Mutating a minibinder against a response regulator receiver domain

The starting design was an 80-residue minibinder that sat with its first two helices against a response regulator receiver domain protein from Bacteroidota. All structures and binding outcomes described here were computed, not measured.

Target sequence: MIKTFRVAIVDDDIIFRLIFSKMLESFPEISVQVQVFENGLEALNYFRLYQYEKDKLPDILFVDIDMPFLSGWELMDEMMQEGINFVLHIPVYILSSSTSTVDKQKIHNYVFINEYIEKPITKDRLFGYIKEYLSENH

Starting binder sequence: DLLSRKYTIRELKAYYERKVRMFPLYIKNIREDLKNDKDAKAIEKILHRSLRMFKRRLKKARKYYKKDPNEMIPFGEMLQ

The two are predicted to dock like this:
């Protein structure tokens, strides 16, 4: 069976999702499948449905917090409340335009969040997170 | 219906202020990291169009803000 490497992004900006996807299309070592969600509610519904089907879940998750329909914080809160536990076993990053100290401190409320990353992200930095995952999981 | 979900004018104004701030940075991102991508020019064009749209929505949100920052309106009203 060929293992599919899956990176998910939850972000309301269709253009940022496109930029993000195109950066990962150029990742040199393995083919990266990019999984996109337009808002927190769409992501939450997907994770509710597929939380026990490992092959449909991401290996790395990036979440924007400044979304209008279900914020990234609300998404994190709902996943914890409902026991959607796969996030405990993968890297989860906040990828957000907010520079607020309050927002940056909020990551400490979530044991599964690895880092708060300010947008935009460079291709080299994004590749760095992928390479870090691959080195730790082989 | 996600478009019927209500937000305060203060929240909507802040949302569009962030969009207007970020889109020029995304253009820079494309120019630096995707310059050789066959779709880069088309994406930049879409970004400029989207930025104009967000500026219009921000102007609308500022007008509502002058009246009542705490008024709740559906998200879909801003798309008009």
């Amino acid at each position: 069976m060929i293992k599919t490497f899956r990176v998910a992004i939850v972000d309301d900006d269709i253009i940022f999702r496109l930029i993000f996807s195109k950066m990962l299309e150029s990742f040199p070592e393995i083919s990266v499948q990019v999984q996109v969600f337009e808002n927190g509610l769409e992501a939450l519904n997907y994770f509710r449905l597929y939380q026990y089907e490992k092959d449909k879940l991401p290996d790395i998750l990036f979440v924007d917090i400044d979304m209008p329909f279900l914020s990234g914080w609300e998404l994190m809160d709902e996943m914890m409340q409902e026991g959607i536990n796969f996030v405990l076993h993968i890297p989860v990053y906040i990828l957000s335009s907010s520079t607020s100290t309050v927002d940056k401190q909020k990551i400490h409320n979530y044991v599964f969040i690895n880092e708060y990353i300010e947008k935009p992200i460079t291709k080299d930095r994004l590749f760095g997170y992928i390479k870090e995952y691959l080195s730790e999981n082989h | 219906d996600l478009l019927s979900r209500k937000y305060t004018i203060r929240e909507l104004k802040a949302y569009y202020e962030r969009k207007v701030r970020m889109f020029p940075l995304y253009i820079k991102n494309i120019r630096e990291d995707l310059k050789n991508d066959k779709d880069a020019k088309a994406i930049e064009k879409i970004l400029h169009r989207s930025l104009r749209m967000f500026k219009r929505r921000l102007k609308k949100a500022r007008k509502y803000y002058k009246k009542d920052p705490n008024e709740m309106i559906p998200f879909g009203e801003m798309l008009q």

The binder's first helix ran from the target's acidic Asp12, Asp13 and Asp66 toward its hydrophobic Phe16, Ile19 and Met23. The following loop and second helix wrapped around target Lys22 and continued over Leu18 and Ile15. At the other edge, the binder's N-terminal segment and third helix met the target loop bearing Pro68 and Phe69. Each variant was made from, and compared with, the best design so far, called the template.

The Leu2Asn substitution was predicted to be about neutral for affinity. In the binder's N-terminal loop, asparagine rested against target Phe69 as leucine had, although binder Tyr7 lost its hydrogen bond to the backbone of target Pro68. This contact apparently did not require a hydrophobic side chain. The starting design remained the template.

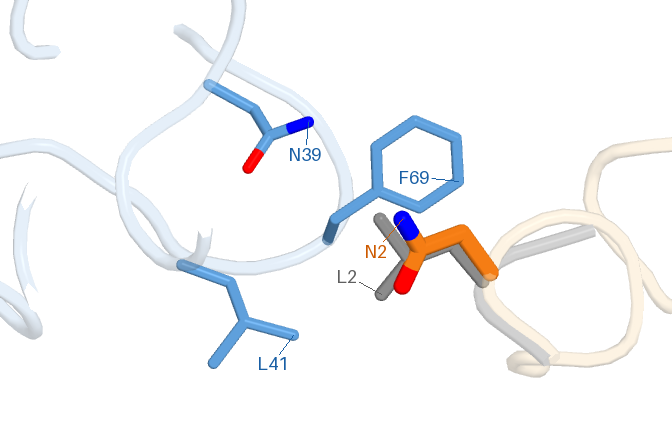
Leu2Asn beside target Asn39, Leu41 and Phe69, with the old side chain in gray, the new one in orange and target residues in blue. These views use one predicted model apiece and draw its polar contacts as dashes; a bond that most other predictions lack is treated as absent in the text.

For Leu34Asp, the computed result was much weaker binding. Leu34, in the loop after the first helix, had nestled against target Ile19, Lys22 and Met23, and with aspartate the binder could not be placed reliably. Burying a carboxylate is costly, which probably outweighed any attraction to the lysine. Leucine stayed.

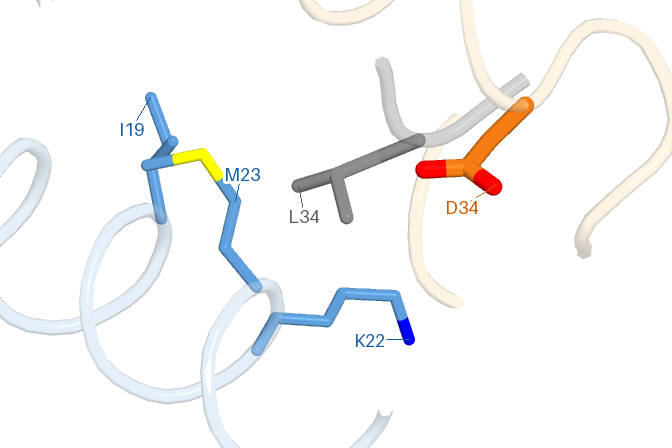
Leu34Asp with target Ile19, Lys22 and Met23.

As a result of Leu2Val, predicted affinity was neither appreciably gained nor lost. The smaller valine still reached target Phe69, while binder Arg5 lost its hydrogen bond to that residue's backbone. This edge seemed to tolerate small rearrangements, and the template was unchanged.

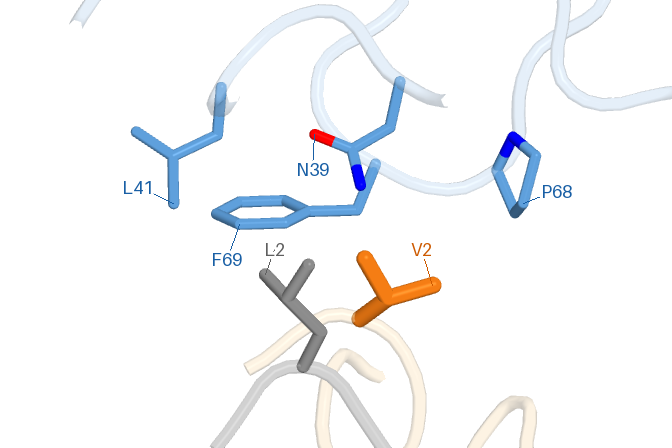
Leu2Val near target Asn39, Leu41, Pro68 and Phe69.

For modelled binding, Ile30Leu was inconsequential and was not kept. Isoleucine in the first helix had touched target Ile19, whereas leucine made no lasting contact, and binder Tyr26 gained one with target Pro120. Other binder residues also covered Ile19, which may explain the tolerance.

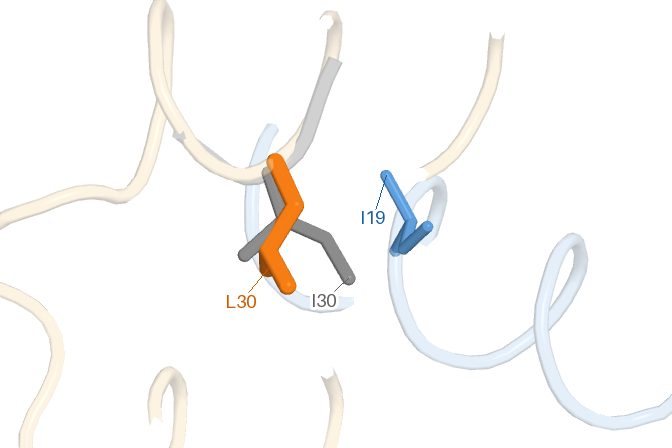
Ile30Leu and target Ile19.

The Arg18Asn substitution left predicted affinity about the same. Arginine in the first helix had formed a salt bridge with target Asp66, and asparagine hydrogen bonded to target Ser97 instead. Binder Tyr26 gained contact with target Pro120, but its hydrogen bond to Lys119 disappeared, as did that from binder Asn29 to the target's Ile121 backbone. The salt bridge appeared replaceable, though the template kept arginine.

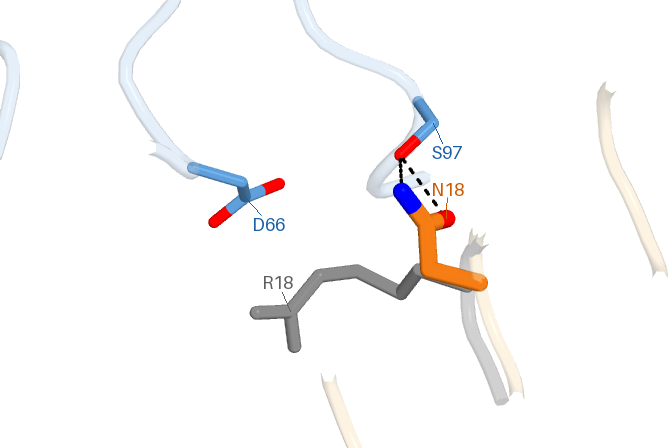
Arg18Asn with target Asp66 and Ser97.

Computed binding was much weaker for Tyr26Arg, which was discarded. From the first helix, tyrosine had lain against target Phe16 and Ile19 and hydrogen bonded to Lys119. With arginine, no dependable binding arrangement emerged. Removing the ring from a hydrophobic patch while bringing positive charge near a lysine is a plausible cause.

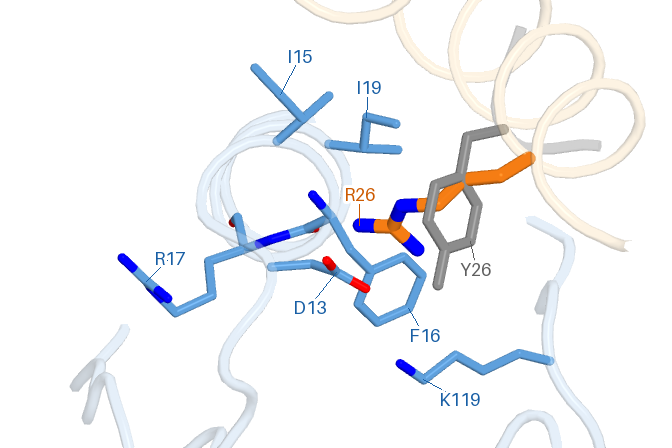
Tyr26Arg, with the variant laid onto the earlier design's pose, near target Phe16, Ile19 and Lys119.

With Ile46Leu, a great deal of predicted affinity was gained. Both isomers touched target Ile15 from the second helix. Elsewhere, binder Tyr26 reached target Pro120 and binder Asn29 reached target Ile19, while binder Tyr7, Phe23 and Ile43 lost contacts and binder Asp37 approached the like-charged target Glu25. These mixed changes do not readily explain so large a gain, though leucine's different branching may have seated the helices better. This variant became the template.

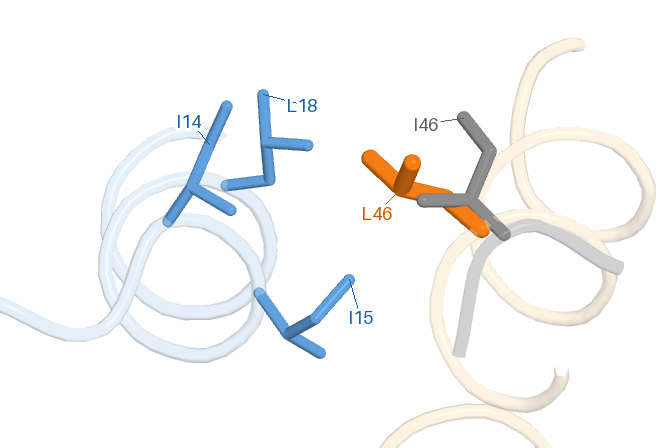
Ile46Leu beside target Ile14, Ile15 and Leu18.

For predicted binding, Leu46Phe was very harmful. Phenylalanine still met target Ile15, but binder Asn29 left target Ile19 and binder Tyr15 left target Pro68, while binder Tyr26 picked up target Asp13. The bulky ring may have shifted the binder, suggesting that shape mattered here beyond hydrophobicity. Leu46 was retained.

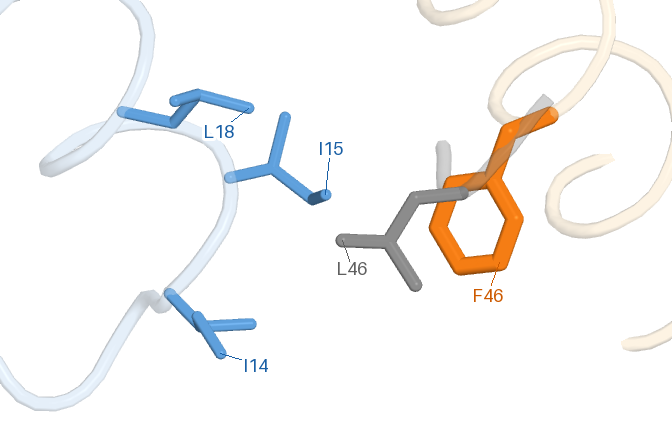
Leu46Phe beside target Ile14, Ile15 and Leu18.

The Arg18Tyr substitution sharply reduced predicted affinity. Tyrosine exchanged the salt bridge to target Asp66 for hydrogen bonds to Asp13 and Lys119 and contact with Ser97. Binder Tyr26 also gained contacts, but binder Leu2 and Arg5 both let go of target Phe69. Since asparagine had given up the same salt bridge harmlessly, the likelier problem was that accommodating the ring disturbed the Phe69 edge. The mutation was dropped.

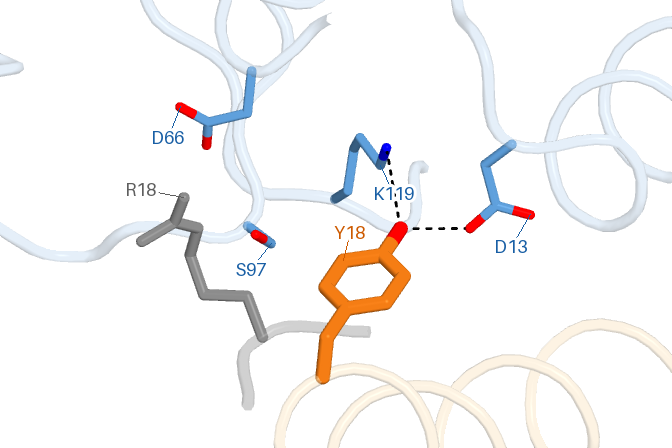
Arg18Tyr among target Asp13, Asp66, Ser97 and Lys119.

Tighter binding was computed for Leu47Ala. Alanine in the second helix preserved leucine's contact with target Ile15. Binder Phe23 and Tyr26 now reached Ile15 too, and Phe23 regained target Asp13. Trimming the side chain may have made room for the first helix to settle. The template now carried Ile46Leu + Leu47Ala.

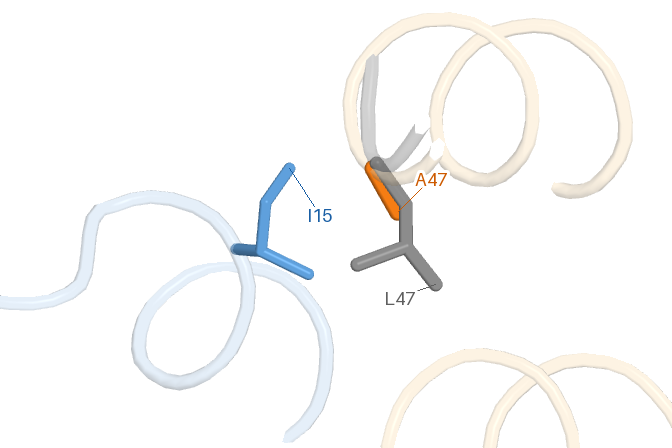
Leu47Ala and target Ile15.

Arg18Lys brought no clear gain or loss of predicted affinity. Lysine preserved the salt bridge with target Asp66 and also touched Ser97, while binder Tyr7 slipped off target Pro68. One flexible cation evidently could stand in for another, and the template stayed as it was.

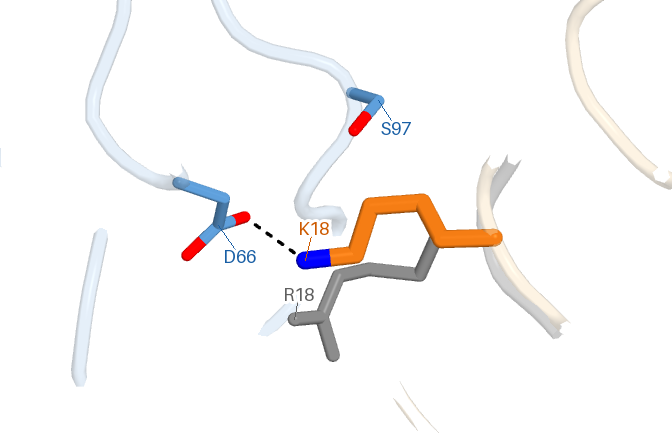
Arg18Lys with target Asp66 and Ser97.

Tyr26Ala was harmful to modelled binding and was set aside. In this template, tyrosine touched target Ile15, Phe16, Ile19 and Pro120 and hydrogen bonded to Lys119, whereas alanine reached only Phe16. Binder Met22 and Phe23 gained contact with Phe16, but binder Asn29 lost its hold on target Ile19 and Ile121. Together with the arginine result, this suggested a need for tyrosine's broad ring, its hydroxyl, or both.

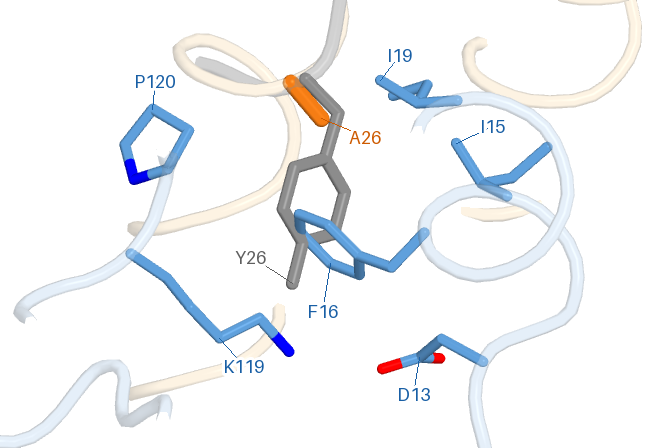
Tyr26Ala among target Ile15, Phe16, Ile19, Lys119 and Pro120.

The Leu34Asp substitution, repeated on the current template, greatly reduced predicted affinity. Aspartate kept none of leucine's contacts with target Ile19, Lys22 and Met23. The losses extended into the binder's first helix, where Tyr26 and Asn29 parted from target Pro120. Leu34, which was retained, therefore seemed to anchor more than its own loop.

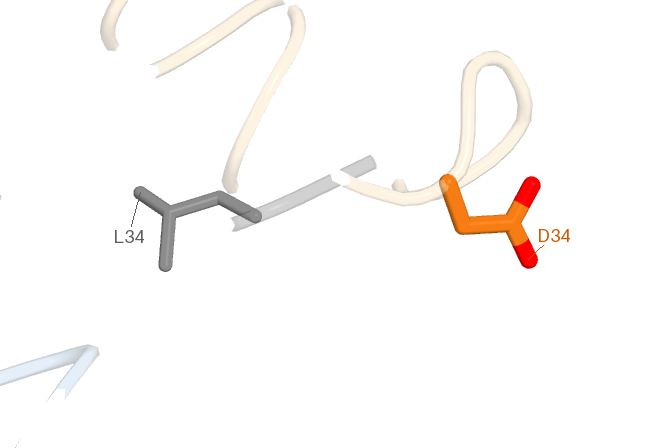
Leu34Asp, with the old binder laid onto the new pose and no target residue close enough to be drawn.

Computed binding was essentially unaltered by Phe54Gly. Neither residue made a persistent target contact from this second-helix position, which probably explains the indifference. Binder Lys38 moved near the like-charged target Lys22 without evident cost. Glycine generally destabilizes helices, a separate concern from the interface, and it was not carried forward.

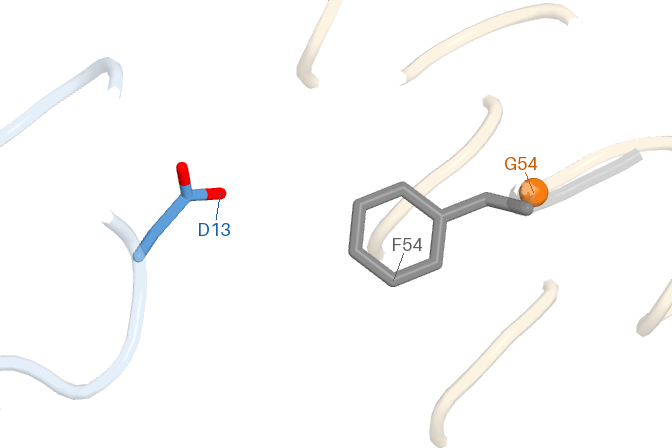
Phe54Gly with target Asp13.

As a result of Leu2Trp, predicted affinity neither rose nor fell appreciably. The large indole touched target Pro68 as well as Phe69, but the extra coverage brought no clear benefit. With asparagine, valine and tryptophan all behaving like leucine, position 2 looked permissive, and it was left alone.

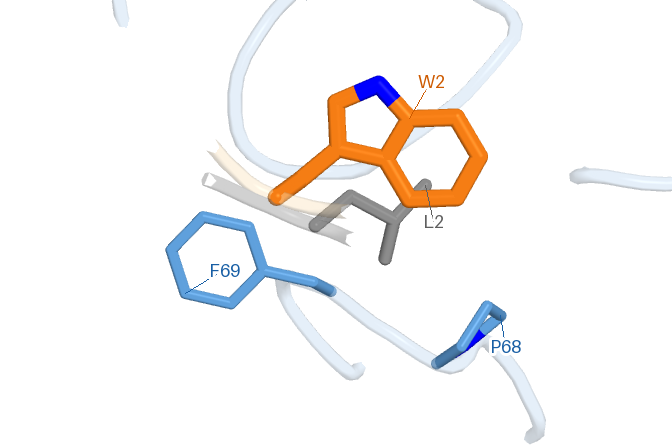
Leu2Trp beside target Pro68 and Phe69.

For predicted binding, Phe23Gln was beneficial. Phenylalanine in the first helix had leaned on target Asp13 and Ile15, whereas glutamine hydrogen bonded to Asp13. Binder Asp33 also regained a backbone hydrogen bond to target Lys123, although binder Tyr7 lost contact with target Pro68. An amide probably suited the carboxylate better than a nonpolar ring did. Phe23Gln joined the template.

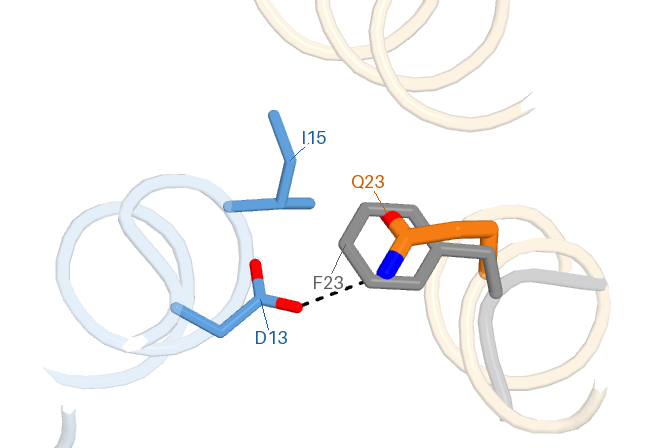
Phe23Gln with target Asp13 and Ile15.

The Arg21Lys substitution was roughly neutral for predicted affinity and was not adopted. Arginine in the first helix had hydrogen bonded to the backbone of target Ser97, and the shorter lysine found no stable partner. That bond apparently contributed little, as is common when water can take its place.

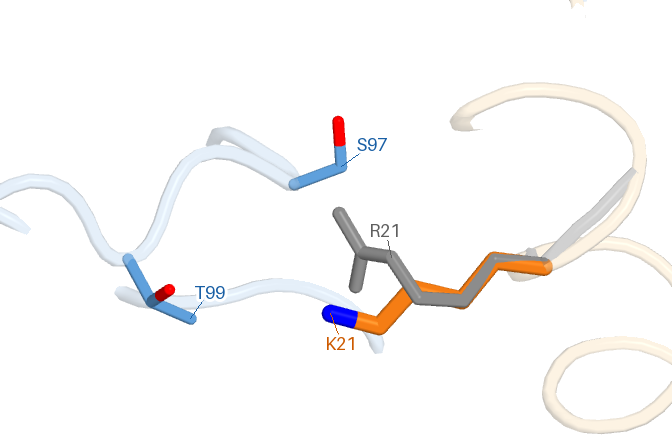
Arg21Lys near target Ser97 and Thr99.

Weaker binding was computed for Leu34Phe. Phenylalanine met target Ile19, Lys22 and Met23 just as leucine had, but binder Asn29 lost its contacts with target Ile19 and Pro120 and its hydrogen bond to the Ile121 backbone. The larger ring may have propped the neighboring helix away from the target. Leucine remained.

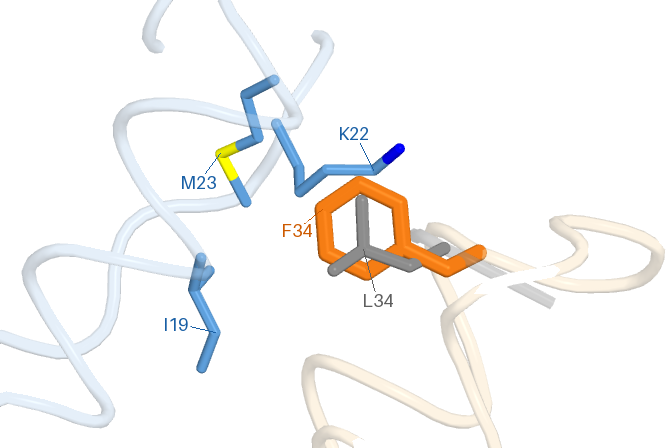
Leu34Phe with target Ile19, Lys22 and Met23.

The best design overall was Phe23Gln + Ile46Leu + Leu47Ala. It was predicted to bind far better than the starting design, with a confidently modelled interface.

Final binder sequence: DLLSRKYTIRELKAYYERKVRMQPLYIKNIREDLKNDKDAKAIEKLAHRSLRMFKRRLKKARKYYKKDPNEMIPFGEMLQ

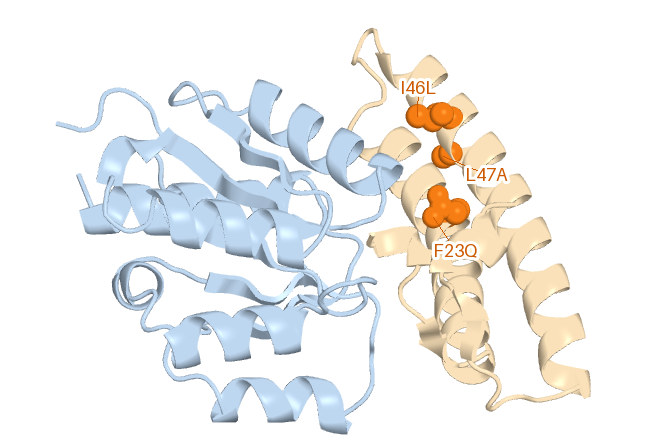
The final complex, with the target in pale blue, the binder in pale orange and the side chains that differ from the start as orange spheres.

For this target, the predictions favored closely fitted side chains over the hydrophobic surface formed by Ile15, Phe16, Ile19 and Met23. On the binder, that meant tyrosine at 26, which also hydrogen bonded to target Lys119, leucine at 34 and 46, and a small alanine at 47. Beside the target's acidic loops they favored polar partners, notably binder Gln23 for target Asp13. Binder Tyr15 and Lys19 also engaged those loops, and binder Asp37 and Asp39 paired with target Lys22, but their importance went untested.

Binder position 18 accepted arginine, lysine or asparagine, and positions 2, 21, 30 and 54 were indifferent to the mutations tried. The predictions argued against aspartate at 34, arginine or alanine at 26, and bulky aromatic rings at 18, 34 or 46, where local contacts were kept or added while others were lost elsewhere along the interface.